Designing a minibinder against an archaeal DUF5611 family protein

Target sequence: MKFDIKRGHGSSLEGDGLRKLMQDILGPVKEKDDGTLVTSFGATTQFEVKMLSKTVLSVVSESDKKASPEAMGESSKKYNKFMEAATGFNSKERTKRLKKKAKDGKL

Starting binder: QDFDDLDLEPIDSSLASQAVKKIESGDPEEFLKDIEEDIALLIFDSLMLFYNDFSEETKEYIIKWIVEEIPDQ

Structure prediction before any mutation:
């Protein structure tokens, strides 16, 4: 799924910025052949992130829907913290932007 | 707990787990119908972690819910 990055914020992710951010908030990071960064945390078994442009972050995740509430809570907490740090938008703003894209048929 | 701070505390984790279970059981309307907008936005954000693990029918319901059942400011 594609998420907006706040204008001017994308420079903080360039180079090793995105990798370091994932390591600091989520956990150990591996890199795929196409440059996609991959980690896992809580109930989230696969978390794939790639900066598509200075304003677009690609995020694809797989999570265990049968995980404990505690593991799901860890996933939600780390995801929210990471996504705000990476995009510059908090949970409400990210959701409002996704809602607008869905209304426009662009989700 | 003060939800105005929008922290992901144990309450948020419980709501996310309940939302996933209610959506999978086919009874999301009963769970979602009285949820305050600010809480609904947080639940939707948490559901995005699991979005690809849902069926296509469930994905369509989640999108319909955020678009149609939660008013704009």
């Amino acid at each position: 799924m594609k998420f907006d990055i706040k204008r001017g914020h994308g420079s903080s992710l360039e180079g090793d910025g995105l990798r370091k951010l994932m390591q600091d908030i989520l956990g150990p990071v591996k890199e795929k052949d196409d440059g996609t960064l991959v980690t896992s945390f809580g109930a989230t078994t696969q978390f794939e992130v790639k900066m598509l442009s200075k304003t677009v972050l690609s995020v694809v995740s797989e999570s265990d829907k049968k995980a404990s509430p505690e593991a799901m809570g860890e996933s939600s907490k780390k995801y929210n913290k990471f996504m705000e740090a990476a995009t510059g938008f908090n949970s409400k703003e990210r959701t409002k932007r996704l809602k607008k894209k869905a209304k426009d048929g662009k989700l | 707990q003060d939800f105005d701070d929008l922290d992901l505390e144990p309450i948020d984790s419980s709501l996310a787990s309940q939302a996933v279970k209610k959506i999978e059981s086919g009874d999301p309307e009963e769970f979602l119908k009285d949820i305050e907008e600010d809480i609904a936005l947080l639940i939707f954000d948490s559901l995005m972690l699991f979005y690809n693990d849902f069926s296509e029918e469930t994905k369509e319901y989640i999108i319909k819910w955020i678009v149609e059942e939660i008013p704009d400011q």

Nothing here has been measured: all structures and effects on binding are computed predictions.

Trial 1. Binder Leu8 goes to His and Asp72 to Leu, and predicted binding is level with the starting design, which remains the current lead. Position 8 makes no lasting contact either way. Leu72 trades salt bridges to target Lys99 and Lys103 for packing against Lys96 and Lys99, apparently an even exchange.

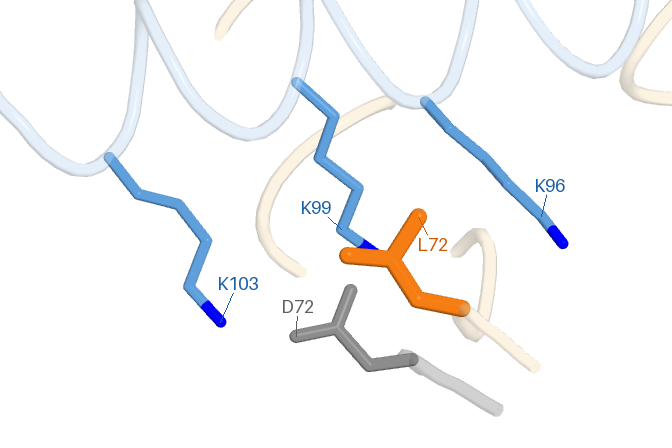
Asp72 to Leu, with the old side chain gray, the new one orange, and target Lys96, Lys99 and Lys103 blue. Only one of the repeated predictions is pictured each time, with dashes for its possible hydrogen bonds; some don't hold up in repeat predictions, and the text doesn't count them.

Trial 2. Phe50 to Leu, in binder helix 4, likely makes a looser binder than the current lead. The ring lies against target Ser63, Asp64, Lys65 and Met72. Leucine no longer reaches Asp64, suggesting that this site needs the broader aromatic surface.

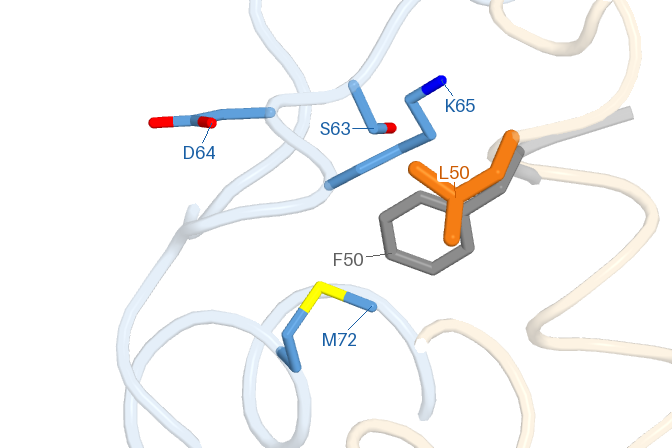
Phe50 to Leu beside target Ser63, Asp64, Lys65 and Met72.

Trial 3. Next come Glu24 to Arg and Ser46 to Pro. The predicted call is no change in binding. Arg24 replaces a salt bridge to target Lys65 with a hydrogen bond to its backbone, while Pro46 cannot keep serine's hydrogen bond to target Ser76. The binder shifts, gaining contacts with target Tyr79 and Asn80 but losing its Asp38 salt bridge to Lys92. Neither edit is kept.

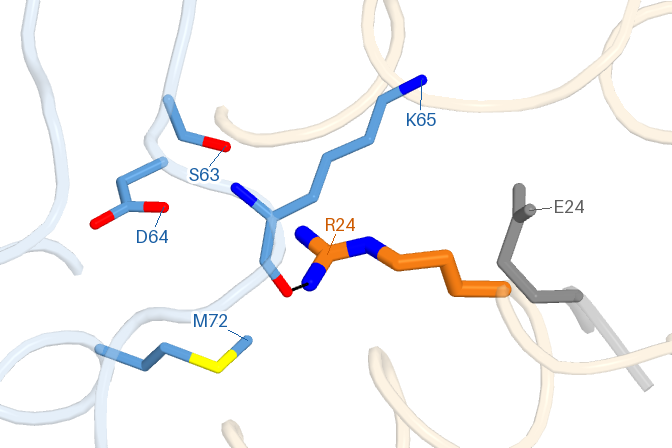
Glu24 to Arg near target Ser63, Asp64, Lys65 and Met72.

Trial 4. With Ile66 to Leu in binder helix 5, computed affinity holds steady, so the current lead stays. The side chain keeps target Lys99 and exchanges Thr95 for Leu98. Either hydrophobic shape seems to suit this face of the target helix.

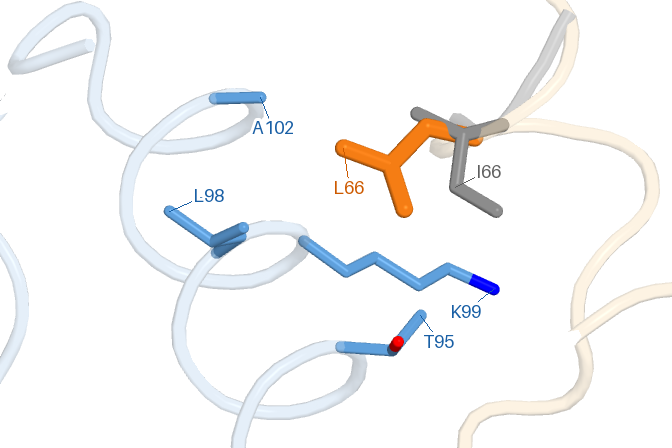
Ile66 to Leu beside target Thr95, Leu98, Lys99 and Ala102.

Trial 5. For Ala16 to Val with Phe44 to Asp, the modelled result is a loss against the current lead. Val16 only grazes the target. Asp44 hydrogen-bonds to target Asn80 but abandons the ring's packing on Thr95 and Leu98, and contacts with Lys92 also go. Losing that hydrophobic cover is a plausible cause, though the edits are not separated.

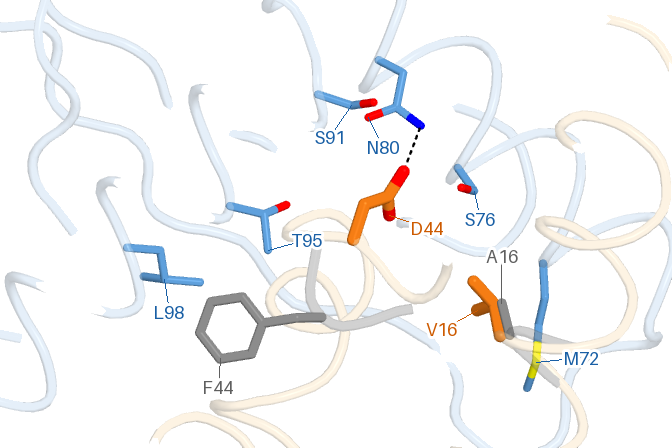
Phe44 to Asp and Ala16 to Val, with target Met72, Ser76, Asn80, Ser91, Thr95 and Leu98.

Trial 6. Leu8 to Gly with Ser17 to Ala likely leaves the binder neither tighter nor looser, and the pair is dropped. Position 8 still has no regular partner. Ala17, in helix 2, keeps target Pro69 and adds Met72, perhaps too small an addition to matter.

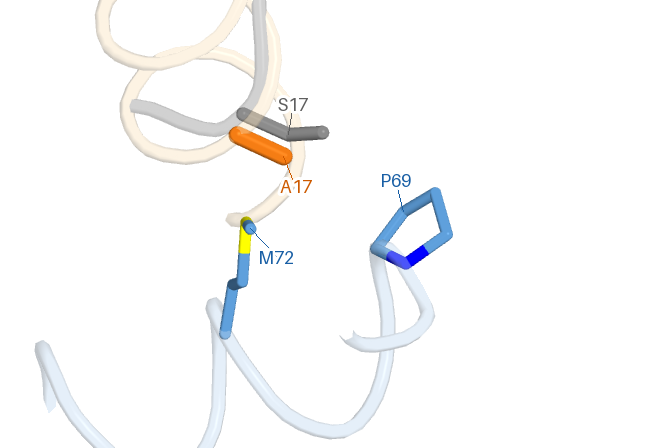
Ser17 to Ala beside target Pro69 and Met72.

Trial 7. Leu8 to Tyr and Met48 to Arg together are predicted to reduce binding sharply. No reliable bound structure emerges, so there are no new contacts to read. Since position 8 has tolerated other edits, I suspect the arginine, which brings charge where methionine packs against target Met1 and Leu98. The tyrosine cannot be excluded.

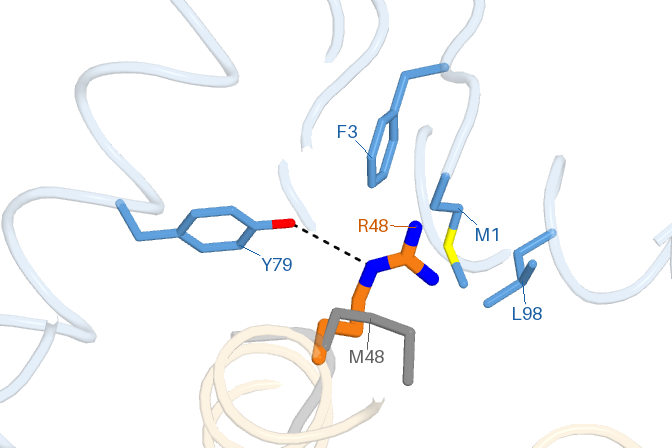
Met48 to Arg, with target Met1, Phe3, Tyr79 and Leu98.

Trial 8. When Asp53 goes to Asn, at the end of binder helix 4, expected affinity is unchanged and the edit is left behind. Asparagine preserves the hydrogen bonds to target Ser63 and Lys65 and still packs against Glu62. Simply removing the negative charge beside that glutamate appears to bring little.

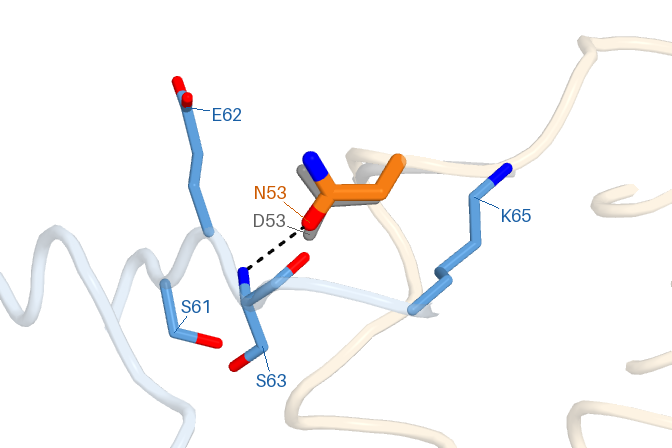
Asp53 to Asn beside target Ser61, Glu62, Ser63 and Lys65.

Trial 9. Met48 to Ile with Asp53 to Arg gives predicted parity with the current lead, which stands. Ile48 stays on hydrophobic ground, keeping target Met1 and swapping Leu98 for Phe3. Arg53 forms no salt bridge with target Glu62 and lets go of Ser63, holding only Lys65.

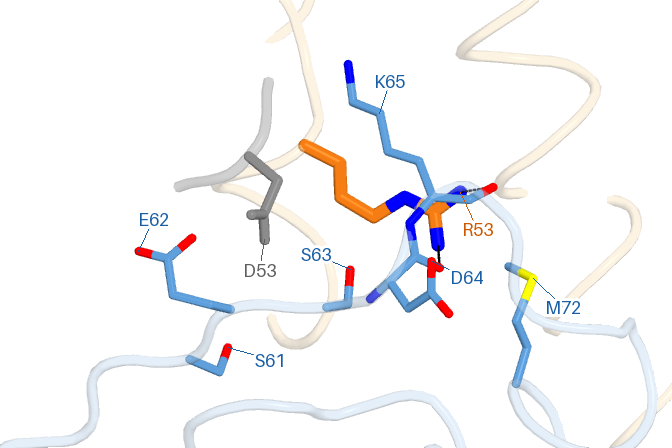
Asp53 to Arg, with target Ser61 through Lys65 and Met72.

Trial 10. Leu6 to Ile with Leu41 to Lys probably loosens binding. Position 6 loses a marginal touch on target Asn80. Lys41, in helix 4, still packs on target Lys92 and Thr95, but its backbone hydrogen bond to Thr95 goes. A positive charge may sit poorly on this lysine-rich helix, although the edit at position 6 could contribute.

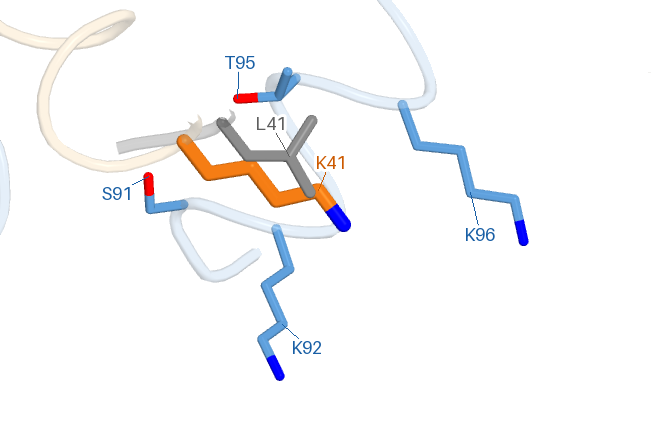
Leu41 to Lys beside target Ser91, Lys92, Thr95 and Lys96.

Trial 11. Now Leu41 goes to Glu, and the prediction is no effect on binding, so leucine stays. Glu41 keeps the same packing partners, and its backbone hydrogen bond moves from target Thr95 to Ser91. An acid seems tolerable here, but binder Asp38 loses its salt bridge to target Lys92, possibly cancelling any benefit.

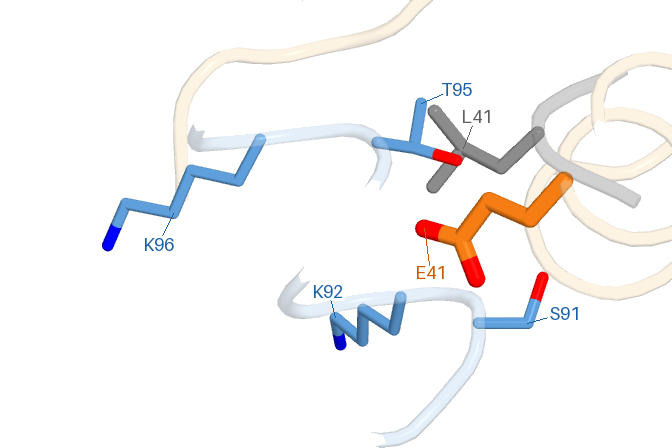
Leu41 to Glu beside target Ser91, Lys92, Thr95 and Lys96.

Trial 12. With Ala16 to Leu and Leu42 to Met, modelled affinity rises, and this becomes the current lead. Alanine merely brushes target Ser76, whereas Leu16 packs against Met72, which the shorter valine only grazed. Met42, like its predecessor, hardly meets target Ser91. The new hydrophobic contact is the likelier explanation, but neither edit is tested alone.

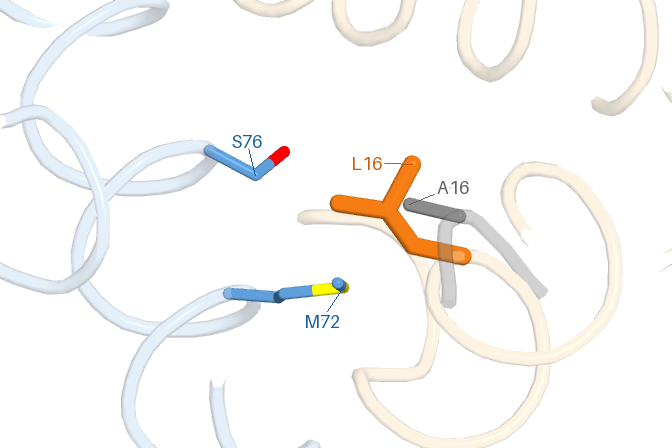
Ala16 to Leu beside target Met72 and Ser76.

Trial 13. For Asp45 to Gln with Phe54 to Ile, the computed result is a large loss against the current lead. Gln45 hydrogen-bonds to target Arg94 and Thr95, but gives up aspartate's salt bridge to Arg94 and hydrogen bond to Ser91. In the loop after helix 4, Ile54 loses the ring's contact with target Lys65. Either loss, or both, could be responsible.

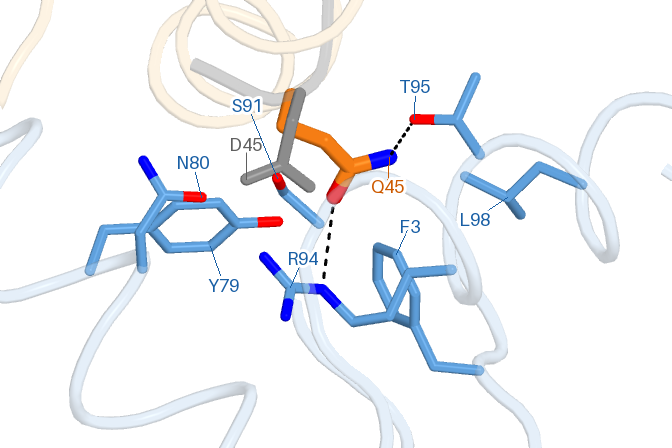
Asp45 to Gln, with target residues including Ser91, Arg94 and Thr95.

Trial 14. Asp53 to Ser likely makes a tighter binder, and it joins the current lead. Serine keeps the hydrogen bonds to target Ser63 and Lys65 without pressing a like charge against Glu62. Asparagine and arginine also remove that charge, without benefit on the earlier lead, so serine's small size may matter too. The predicted gain comes despite binder Met48 leaving target Met1 and Leu98.

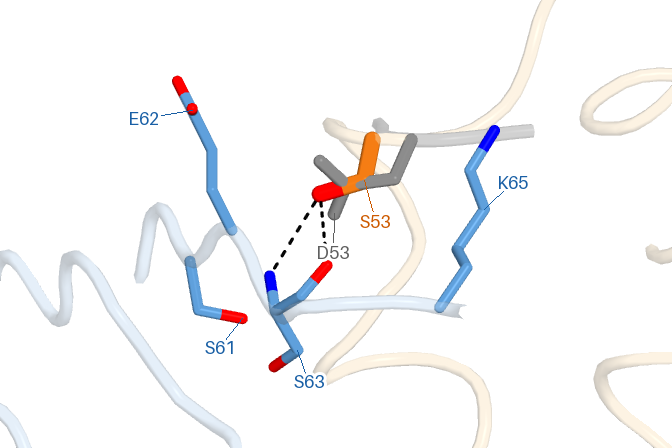
Asp53 to Ser beside target Ser61, Glu62, Ser63 and Lys65.

Trial 15. The edits are Leu49 to Ile and Ile66 to Leu. The predicted call is enhanced binding, and both enter the current lead. Ile49 keeps its backbone hydrogen bonds to target Ser61 and Ser63 and its packing on Ser75 and Tyr79, but exchanges Phe41 and Phe47 for Ser76. Binder Asn52 gains a backbone pairing with that strand at Ser61. Leu66 makes the same swap that was neutral earlier, which points toward Ile49 without proving it.

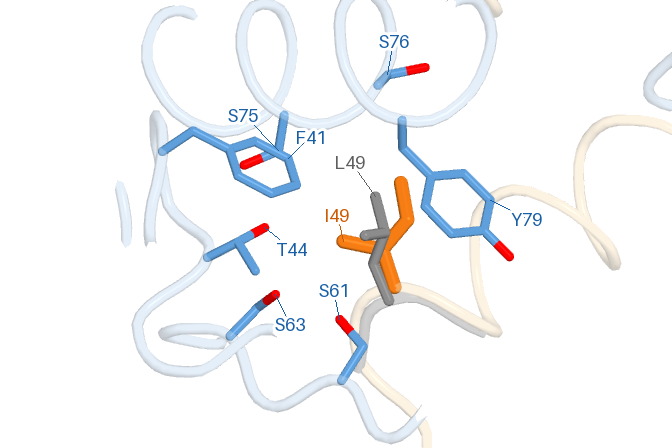
Leu49 to Ile, with target residues including Ser61, Ser63, Ser75, Ser76 and Tyr79.

Trial 16. With Ile11 to Pro and Ile49 back to Leu, expected affinity falls, and neither is kept. Pro11, in a loop, only skims target Ser76. Leu49 regains target Phe41 and Phe47, while neighbouring binder residues lose packing on Phe3, Val60 and Leu98. This fits isoleucine seating helix 4 better, though the proline could also be costly.

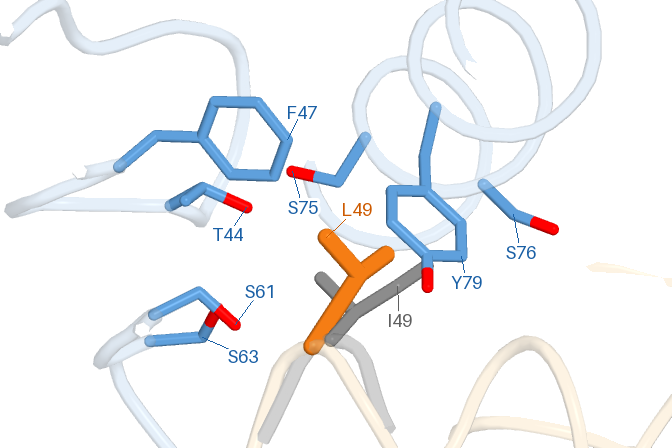
Ile49 to Leu, with target residues including Phe47, Ser61, Ser63, Ser76 and Tyr79.

The best design comes from trial 15 and carries Leu16, Met42, Ile49, Ser53 and Leu66. It is predicted to bind far better than the start, with a confidently modelled interface.

Final binder: QDFDDLDLEPIDSSLLSQAVKKIESGDPEEFLKDIEEDIALMIFDSLMIFYNSFSEETKEYIIKWLVEEIPDQ

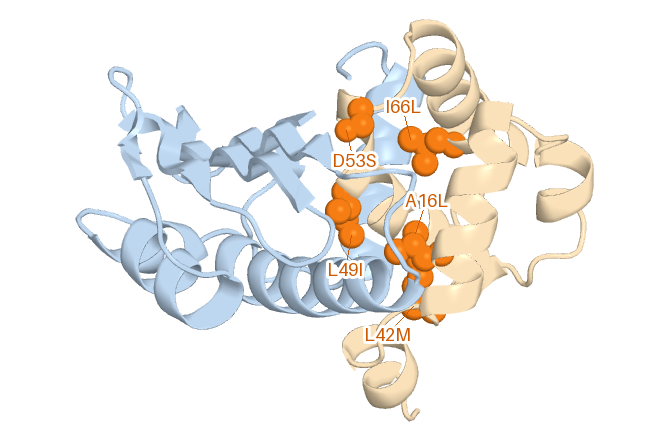
The final complex, with the target pale blue, the binder pale orange and the changed side chains as orange spheres.

The predictions favor a binder whose helix 4 carries most of the interface. They favor Phe50 against target Ser63 to Lys65 and Met72, and a small, neutral Ser53 bonding to Ser63 and Lys65. Paired edits suggest, less firmly, Ile49 against target Ser75, Ser76 and Tyr79, Leu16 on Met72, Phe44 on Thr95 and Leu98, a hydrophobic residue at 48, an acidic Asp45 facing Arg94, and Phe54 on Lys65. Binder position 66 takes leucine or isoleucine.

They disfavor shrinking Phe50 and, with the same caution about pairs, replacing the rings at 44 or 54, neutralizing Asp45, or placing positive charge at 41 or 48.